The target was 6-carboxy-5,6,7,8-tetrahydropterin synthase from Candidatus Marinimicrobia.

Target sequence: MLEISKEFTFDMAHRLALHSGKCKNLHGHSYRLQVFLSSEKNSQGMIADFAEIKNMVKKEILSLLDHSTAIWSKDEMLMKAIPECFKRTVLPFETTAENLAEWIFVTLEKNEPRISKVILWETPASQAIYTR

Starting antibody Fv, numbered sequentially along each chain: VH: QVQLQQSGPELVRPGVSVKISCKGSGYTFNSPKMHWVKQSHAESLEWIGVINLNNGRTNYNQKFKDKATMTVDISSSTAYLELARLTSEDSAIYYCARLDQILNAFDYWGQGTLVTVSS VL: DIVMTQTPKFLLVSAGDKVTITCKASQSVQRYFTWYQQKPGQSPKLLIYYVSNRAAGVPDRFTGSGYGTDFTFTISTVQAEDLAVYFCQQDYSRPYTFGGGTKVEIK

Predicted starting complex, target first:
């Protein structure tokens, strides 16, 4: 059983509407995303082509999240405050690192069942790890 | 504005195959996938599988792998579902549907195609 | 496969009554859980996604709750137009699976 990974970055603004501290304010992170695949090698001696992994994550995740404001669908204040002329990504959950990592994993697994782990850093020192 | 238009009803004899179509309009989507769902009676919905409209890649519910074949005409962005060696158990309404990856839900459904297999 | 067990199978109610439908998953689906409404002769319609989020245009008498394996759908004051079959569905893991449906009739 082998494991490979690919790293990505994206910049995203958000807030945690139910938070009692600083994260209740609109703020941003330079996120680092690491996606892991685990499988036996194919007939070419590989698990997957890294270019295919890159294209999948770019199309499914980065196209939505990068340079966007992520807004919880029930956060009516932020929904009204950010005009639709800006890139907005409305999500059905509070945009915690934990919820984002889970959502990224589930979304990617629909295209690539060999996904084994997602790691999302919202700061260089703070990460959420999701495995099934 | 998003509409999924399916081909009309099919009445066929046992043992033949049928091919039904689904074409979307009025929407551009980041993930160009089409799902198929079988409704054999009012209380029975079953997911058949999904096809990528850009490259034809498929993922099937194993229950349907020997019955159903999903294809796409990439130039017209039309999805097809072919059902082989039909029996009375294949009589159903077949839907195409779009799964929204943000919502994780089927937010657009075709009108359904009734397939009736009669002896 | 994740089995979705939906109860009850049938409800006969009066307009204004509260309707409660439950759905149990054979293993955790987290919050990747959806309710659909299918009126007679129509395709299924998205009603509630991610457990509790109403789709656009869905009245607030429709609510959903739950997490993991146990989910509940409620119509607070049922209307005549709510006559339909209601389905639960998980999209956490393939194959995606549906509940057996609950037929709601209005007397």
């Amino acid at each position: 059983m082998l494991e490979i990974s690919k790293e990505f970055t994206f910049d995203m603004a958000h807030r945690l509407a139910l938070h009692s501290g600083k994260c209740k304010n609109l703020h941003g992170h330079s996120y680092r995303l690491q996606v892991f695949l685990s499988s036996e090698k194919n007939s070419q001696g590989m698990i997957a082509d890294f270019a295919e992994i890159k294209n999948m994550v770019k199309k499914e995740i980065l196209s939505l999240l990068d340079h966007s404001t992520a807004i919880w669908s029930k956060d009516e204040m932020l929904m009204k405050a950010i005009p639709e002329c800006f890139k907005r990504t409305v999500l059905p959950f509070e945009t915690t690192a934990e919820n984002l990592a889970e959502w990224i994993f589930v979304t990617l697994e629909k295209n690539e069942p060999r996904i084994s782990k997602v790691i999302l850093w919202e700061t260089p020192a703070s990460q959420a790890i999701y495995t099934r | 504005q998003v509409q999924l238009q399916q081909s009309g009803p099919e009445l066929v004899r046992p043992g033949v195959s049928v091919k039904i179509s689904c074409k979307g309009s009025g929407y551009t989507f980041n993930s160009p996938k089409m799902h198929w769902v079988k409704q054999s009676h009012a209380e029975s919905l079953e997911w058949i599988g999904v096809i990528n409209l850009n490259n034809g890649r498929t993922n099937y519910n194993q229950k349907f792998k020997d019955k159903a074949t999903m294809t796409v005409d990439i130039s017209s962005s039309t999805a097809y579902l072919e059902l082989a060696r039909l029996t009375s158990e294949d009589s159903a309404i077949y839907y195409c549907a779009r799964l929204d990856q943000i919502l994780n839900a089927f937010d657009y459904w075709g009108q359904g195609t009734l397939v009736t297999v009669s002896s | 496969d994740i089995v979705m067990t939906q109860t009850p199978k049938f409800l006969l109610v009066s307009a204004g009554d509260k309707v409660t439908i439950t759905c149990k998953a054979s293993q955790s689906v987290q919050r990747y859980f959806t309710w659909y409404q299918q009126k007679p002769g129509q395709s299924p319609k998205l009603l509630i996604y991610y457990v509790s989020n109403r789709a656009a245009g869905v009245p607030d008498r429709f609510t959903g709750s739950g997490y993991g394996t146990d989910f509940t759908f409620t119509i607070s004051t049922v209307q005549a137009e709510d006559l339909a079959v209601y389905f639960c569905q998980q999209d956490y893991s393939r194959p995606y699976t549906f509940g057996g449906g609950t037929k709601v009739e209005i007397k």

All structures and outcomes below were predicted by computation, and none was tested by experiment.

Taken as a pair, VH I102F and VL Y49F appeared to disfavor predicted binding strongly. In the starting design, which served as the first reference, VH I102 in CDR-H3 lay against target L64 and L91, and the framework residue VL Y49 rested on target P92. The variant could not be placed reliably on the target. A bulkier ring at VH 102 may have crowded the leucines, but the lost hydroxyl at VL 49 could also have mattered.

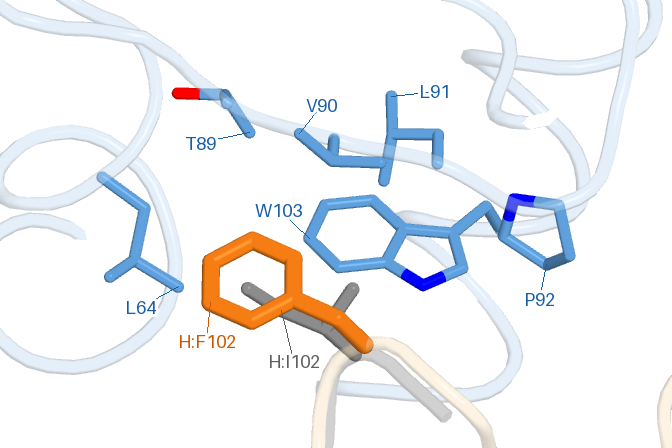
VH I102F near target L64, L91 and W103, with the old side chain in gray, the new one in orange and target residues in blue. Each close-up shows one of several predicted models, with close polar atoms joined by dashes; the discussion ignores those that don't recur across predictions.

Relative to the reference, VL D91Q was predicted to weaken the interaction. This CDR-L3 aspartate had formed a salt bridge with target K110. Glutamine is both neutral and longer, and because the variant's binding mode was uncertain, the effect of charge could not be separated from that of shape.

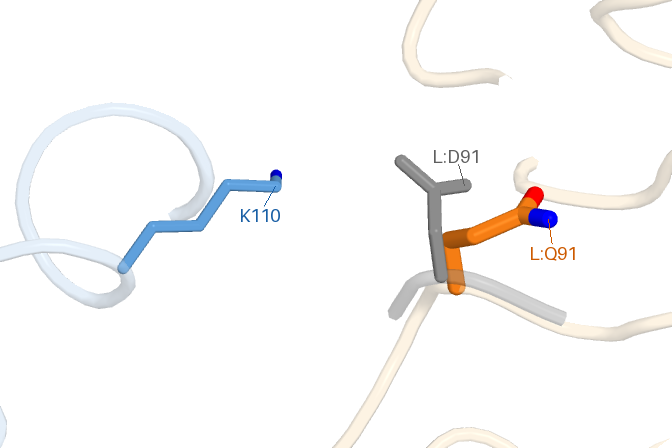
VL D91Q beside target K110.

When VH N104V and VL D91N were put into the binder, predicted affinity held, and the reference was kept. Target K110 lost its hydrogen bond from VH N104 and its salt bridge from VL D91, and the replacements only grazed the target. Elsewhere, VL Y32 and the backbone of VH Q101 engaged target W103, while VH K33 settled against target N111. These gains may have compensated, and the salt bridge seemed dispensable.

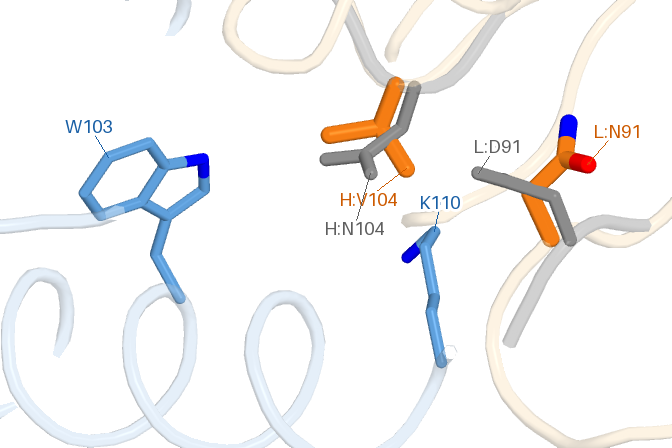
VH N104V and VL D91N near target W103 and K110.

Taken together, VH I102L and VL Y50E/S52Y/Y92W appeared to disfavor predicted binding strongly. Besides altering the contact with the target's leucines, they replaced VL Y50, which covered target P92 and F93, and VL S52, which hydrogen-bonded to target K74. They also removed VL Y92, which lay against target V106 and hydrogen-bonded to target Y130 and R132. No dependable complex emerged, so no single mutation could be blamed.

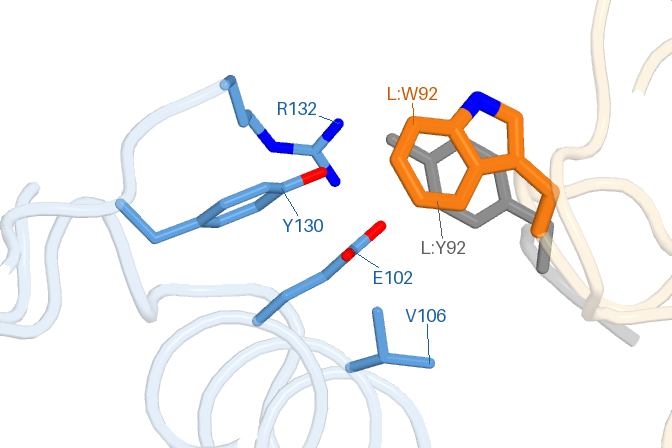
VL Y92W among target E102, V106, Y130 and R132.

Relative to the reference, VH Q101L with VL R94I was predicted to strengthen the interaction, and this variant became the reference. In CDR-H3, leucine gave up glutamine's hydrogen bonds to target E60 but fitted against target E60 and T107, with its backbone bonding to target W103. In CDR-L3, isoleucine lost arginine's hydrogen bond to the backbone of target K110 but stayed against that residue. Closer packing, or removing a positive charge beside a lysine, may have outweighed the lost bonds, which included the VL D91 salt bridge.

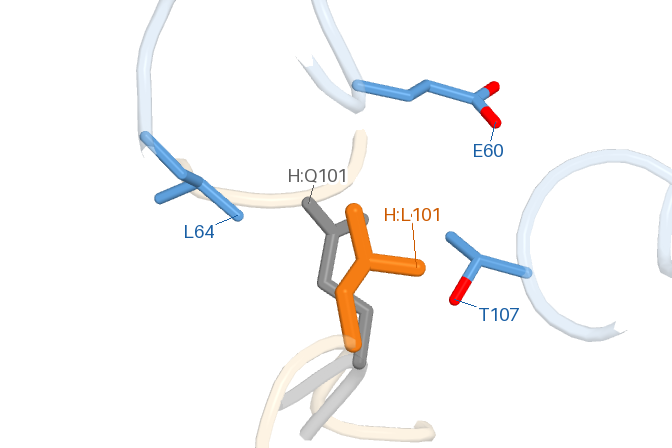
VH Q101L near target E60, L64 and T107.

When VL S93Y was put into the binder, predicted affinity rose, and the mutation was carried forward. Serine had only brushed target E109, whereas tyrosine lay against target R132. An aromatic ring offers a broad face to an arginine side chain, which plausibly explained the gain. Its CDR-L3 neighbors also did more: VL Y92 engaged target E102, and VL I94 met target E109.

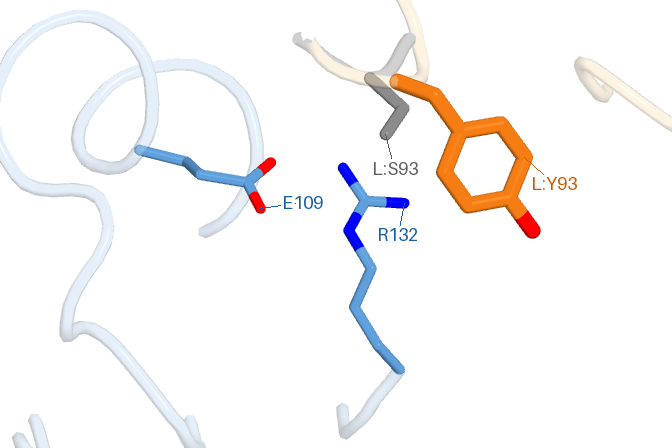
VL S93Y near target E109 and R132.

Taken on its own, VH N30T appeared neutral for predicted binding and was not retained. This CDR-H1 position traded a glancing contact with target L64 for an equally faint one with target K59, as might be expected at the rim of an interface.

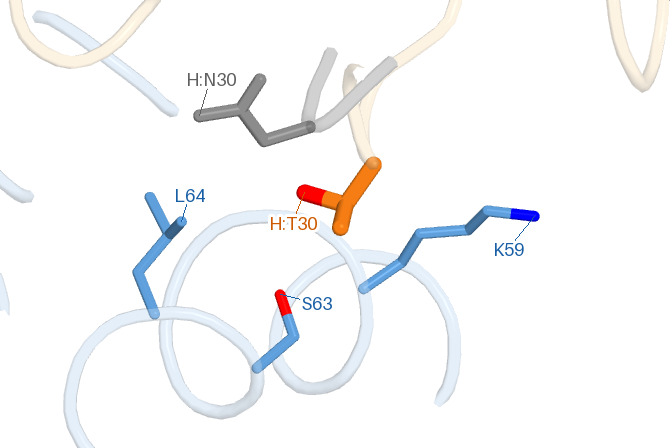
VH N30T near target K59, S63 and L64.

Relative to the reference, VH L101K/I102T made the modelled interaction neither stronger nor weaker, and the reference stood. Lysine's long hydrocarbon stem preserved the contacts with target E60 and T107 and reached target L64, while the residue added a salt bridge and a hydrogen bond to target E60. However, threonine at VH 102 kept only the contact with target L91, and VH N104 lost its hydrogen bond to target K110. Gains and losses may have cancelled.

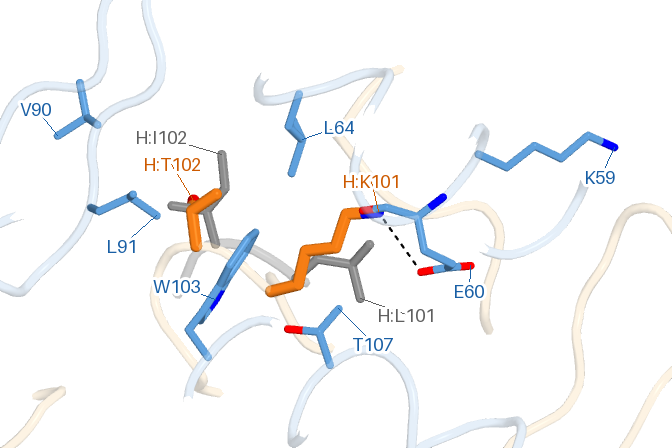
VH L101K/I102T near target E60, L64, L91 and T107.

When VH K33Y/T58A/L101K/I102T was put into the binder, predicted affinity rose, and all four mutations entered the reference. In CDR-H1, VH K33 had formed a salt bridge with target E60 and a hydrogen bond with target N111. Tyrosine kept the hydrogen bond and lay against both residues, while VH K101 supplied a salt bridge to target E60 and also bonded to the backbone of target K59. VH A58 in CDR-H2 made no lasting contact.

Since VH L101K/I102T alone had been neutral, the gain appeared to require VH K33Y, VH T58A or both. The contacts pointed toward the tyrosine, which may have spared two binder lysines from competing for one glutamate.

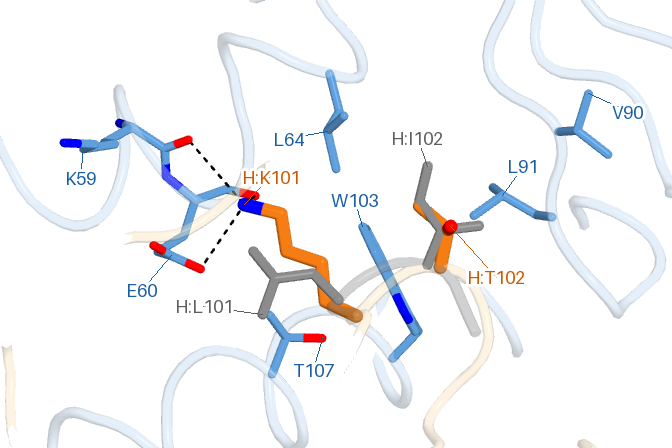
VH L101K/I102T near target K59, E60, L64 and L91.

Taken together, VH S31K and VL Y93F/I94F/Y96G appeared to disfavor predicted binding strongly. VL Y93, I94 and Y96 had covered target R132, E109 and K110. In the variant the antibody shifted, leaving VL F94 against target K74 and E76 and VL F93 just within reach of target E84. Neither VL G96 nor VH K31 held a contact. Removing the ring at VL 96 while enlarging VL 94 may have spoiled the fit around target K110.

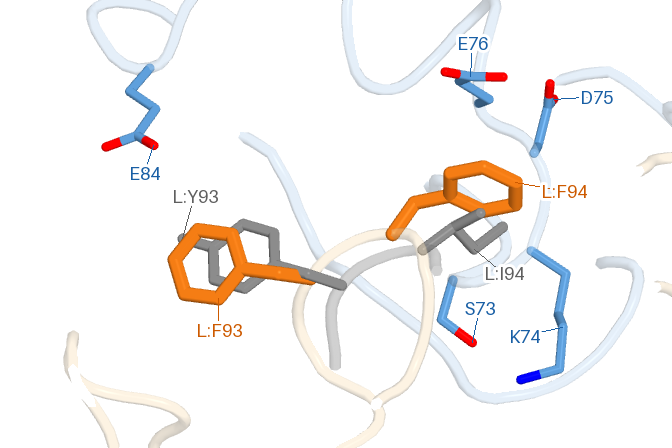
VL Y93F/I94F near target K74, E76 and E84, with the old binder superimposed on the new pose.

Relative to the reference, VL D91V left the predicted strength of the interaction about the same and was not adopted. The aspartate's salt bridge to target K110, present again in this reference, disappeared, and valine merely skimmed target V106. Compact asparagine and valine had now both been tolerated, suggesting that glutamine's length or shape, more than its lack of charge, had been the earlier problem.

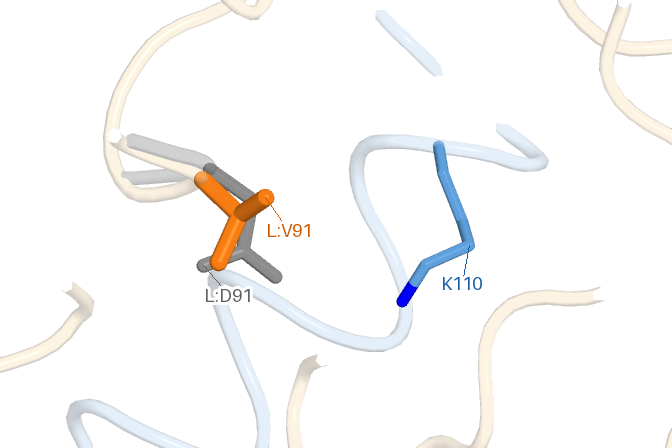
VL D91V beside target K110.

When VH Y33W/N59Y/N104T and VL Y92S were put into the binder, predicted affinity fell sharply. Serine at VL 92 still bonded to target R132 but lost tyrosine's hydrogen bonds to target E102 and Y130 and its contact with target V106. VH W33 held target N111 but no longer covered target E60. VH Y59 gained contacts with target N111, and VH T104 remained marginal. The two lost tyrosines were plausible causes, though neither was tested alone.

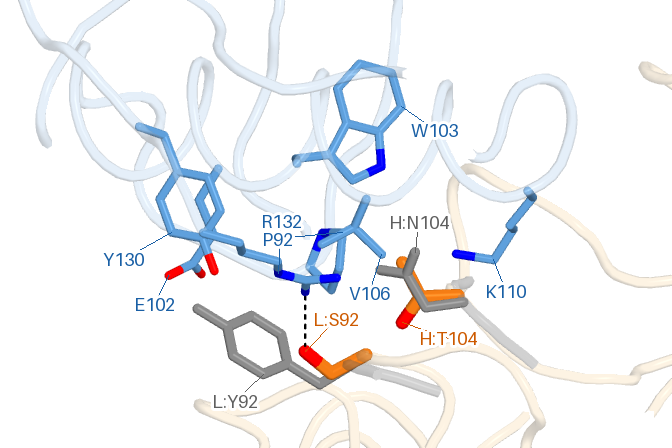
VL Y92S and VH N104T near target E102, W103, V106, K110, Y130 and R132.

Taken as a pair, VH Y33H and VL Y92R appeared to disfavor predicted binding. Histidine, like tryptophan, kept target N111 but lost target E60. Arginine retained contacts with target V106 and Y130 and formed a salt bridge with target E109, yet it let go of target E102 and R132. The adjacent VL Y93 also left target R132. The new ion pair apparently did not repay these losses.

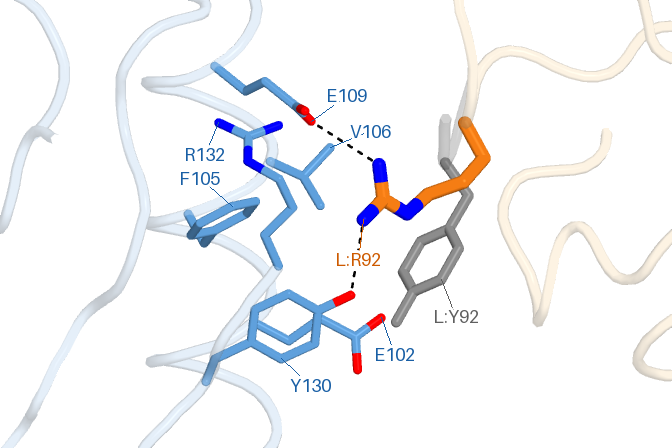
VL Y92R among target E102, V106, E109, Y130 and R132.

Relative to the reference, VH L99F/N104T was predicted to strengthen the interaction, and both CDR-H3 mutations were carried forward. Phenylalanine lay against target K110 just as leucine had, and threonine, like asparagine, made only faint contact with target W103. An aromatic face may suit the lysine better, but the contacts did not explain the gain or show which mutation produced it.

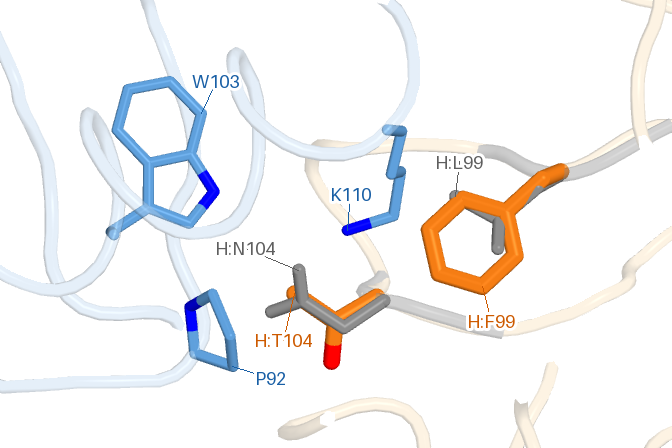
VH L99F/N104T near target P92, W103 and K110.

When VH N30T/L53T was put into the binder, predicted affinity held, and the reference stayed. The backbone of VH T30 formed a hydrogen bond with target K59, while VH 53 in CDR-H2 had no persistent contact before or after. VH Y33 switched its hydrogen bond from target N111 to E60, and VH N59 left target P113, so contacts seemed to be exchanged without net benefit.

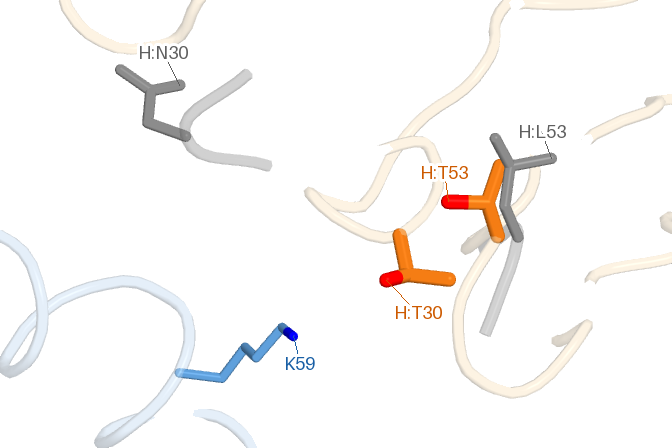
VH N30T/L53T with target K59, the old binder superimposed on the new pose.

Taken together, VL Y93N/Y96K appeared to disfavor predicted binding. Asparagine hydrogen-bonded to target R132 but lacked the ring that had lain against it. VL Y96 had both covered and hydrogen-bonded to target K110, whereas lysine lost that bond and put a positive charge beside it. VH Y33 and N59 also lost hydrogen bonds to target N111 and K110. Charge repulsion and reduced aromatic contact could each have contributed.

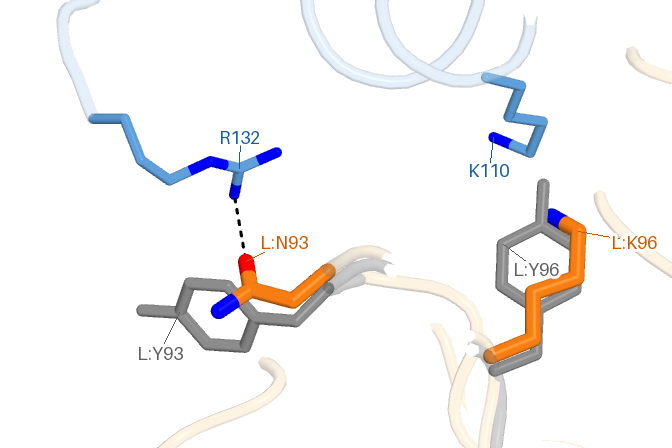
VL Y93N/Y96K beside target K110 and R132.

The best design overall carried VH K33Y/T58A/L99F/Q101K/I102T/N104T and VL S93Y/R94I. It was predicted to bind far better than the starting antibody, and its interface was modelled with confidence.

Final sequence: VH: QVQLQQSGPELVRPGVSVKISCKGSGYTFNSPYMHWVKQSHAESLEWIGVINLNNGRANYNQKFKDKATMTVDISSSTAYLELARLTSEDSAIYYCARFDKTLTAFDYWGQGTLVTVSS VL: DIVMTQTPKFLLVSAGDKVTITCKASQSVQRYFTWYQQKPGQSPKLLIYYVSNRAAGVPDRFTGSGYGTDFTFTISTVQAEDLAVYFCQQDYYIPYTFGGGTKVEIK

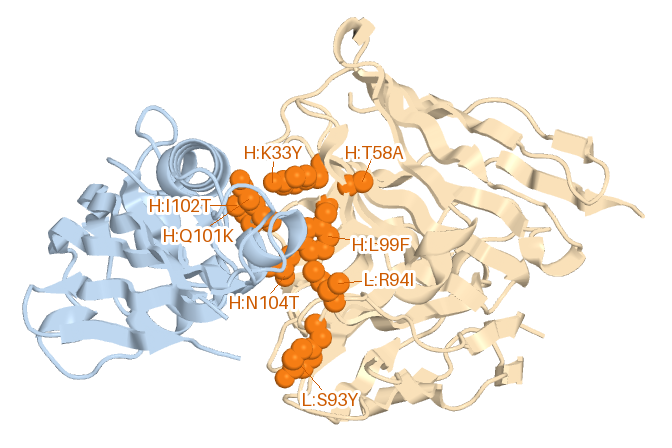
The final complex, with the target in pale blue, the binder in pale orange and side chains that differ from the start as orange spheres.

Overall, the predictions favored uncharged, largely aromatic side chains around the target's basic residues. Target K110 was flanked by VH F99 and VL Y96, with VL I94 against neighboring target E109. Target R132 was better served by tyrosine than serine at VL 93, the only gain traced to a single mutation. Tyrosines that combined packing with hydrogen bonding were also favored, at VL 92 for target E102, V106 and Y130, and at VH 33 for target E60 and N111.

At VH 101, the predictions favored a side chain with a hydrocarbon portion to lie along target E60 and T107, either leucine or a lysine that also paired with the glutamate. Threonine sufficed at VH 102, against target L91. VL Y32 covered target E102, W103 and V106, while VL Y49 and Y50 covered the target's P92–F93 patch and VL S52 and N53 bonded to target K74 and S73, although none of these was varied alone. VH 30 and 53 offered little, and VL 91 needed no charge provided it stayed compact.

The predictions argued against glutamine at VL 91 and, with the caution due to combined mutations, against an aromatic ring at VH 102, a positive charge beside target K110, and giving up the tyrosines at VH 33 and VL 92, 93 and 96.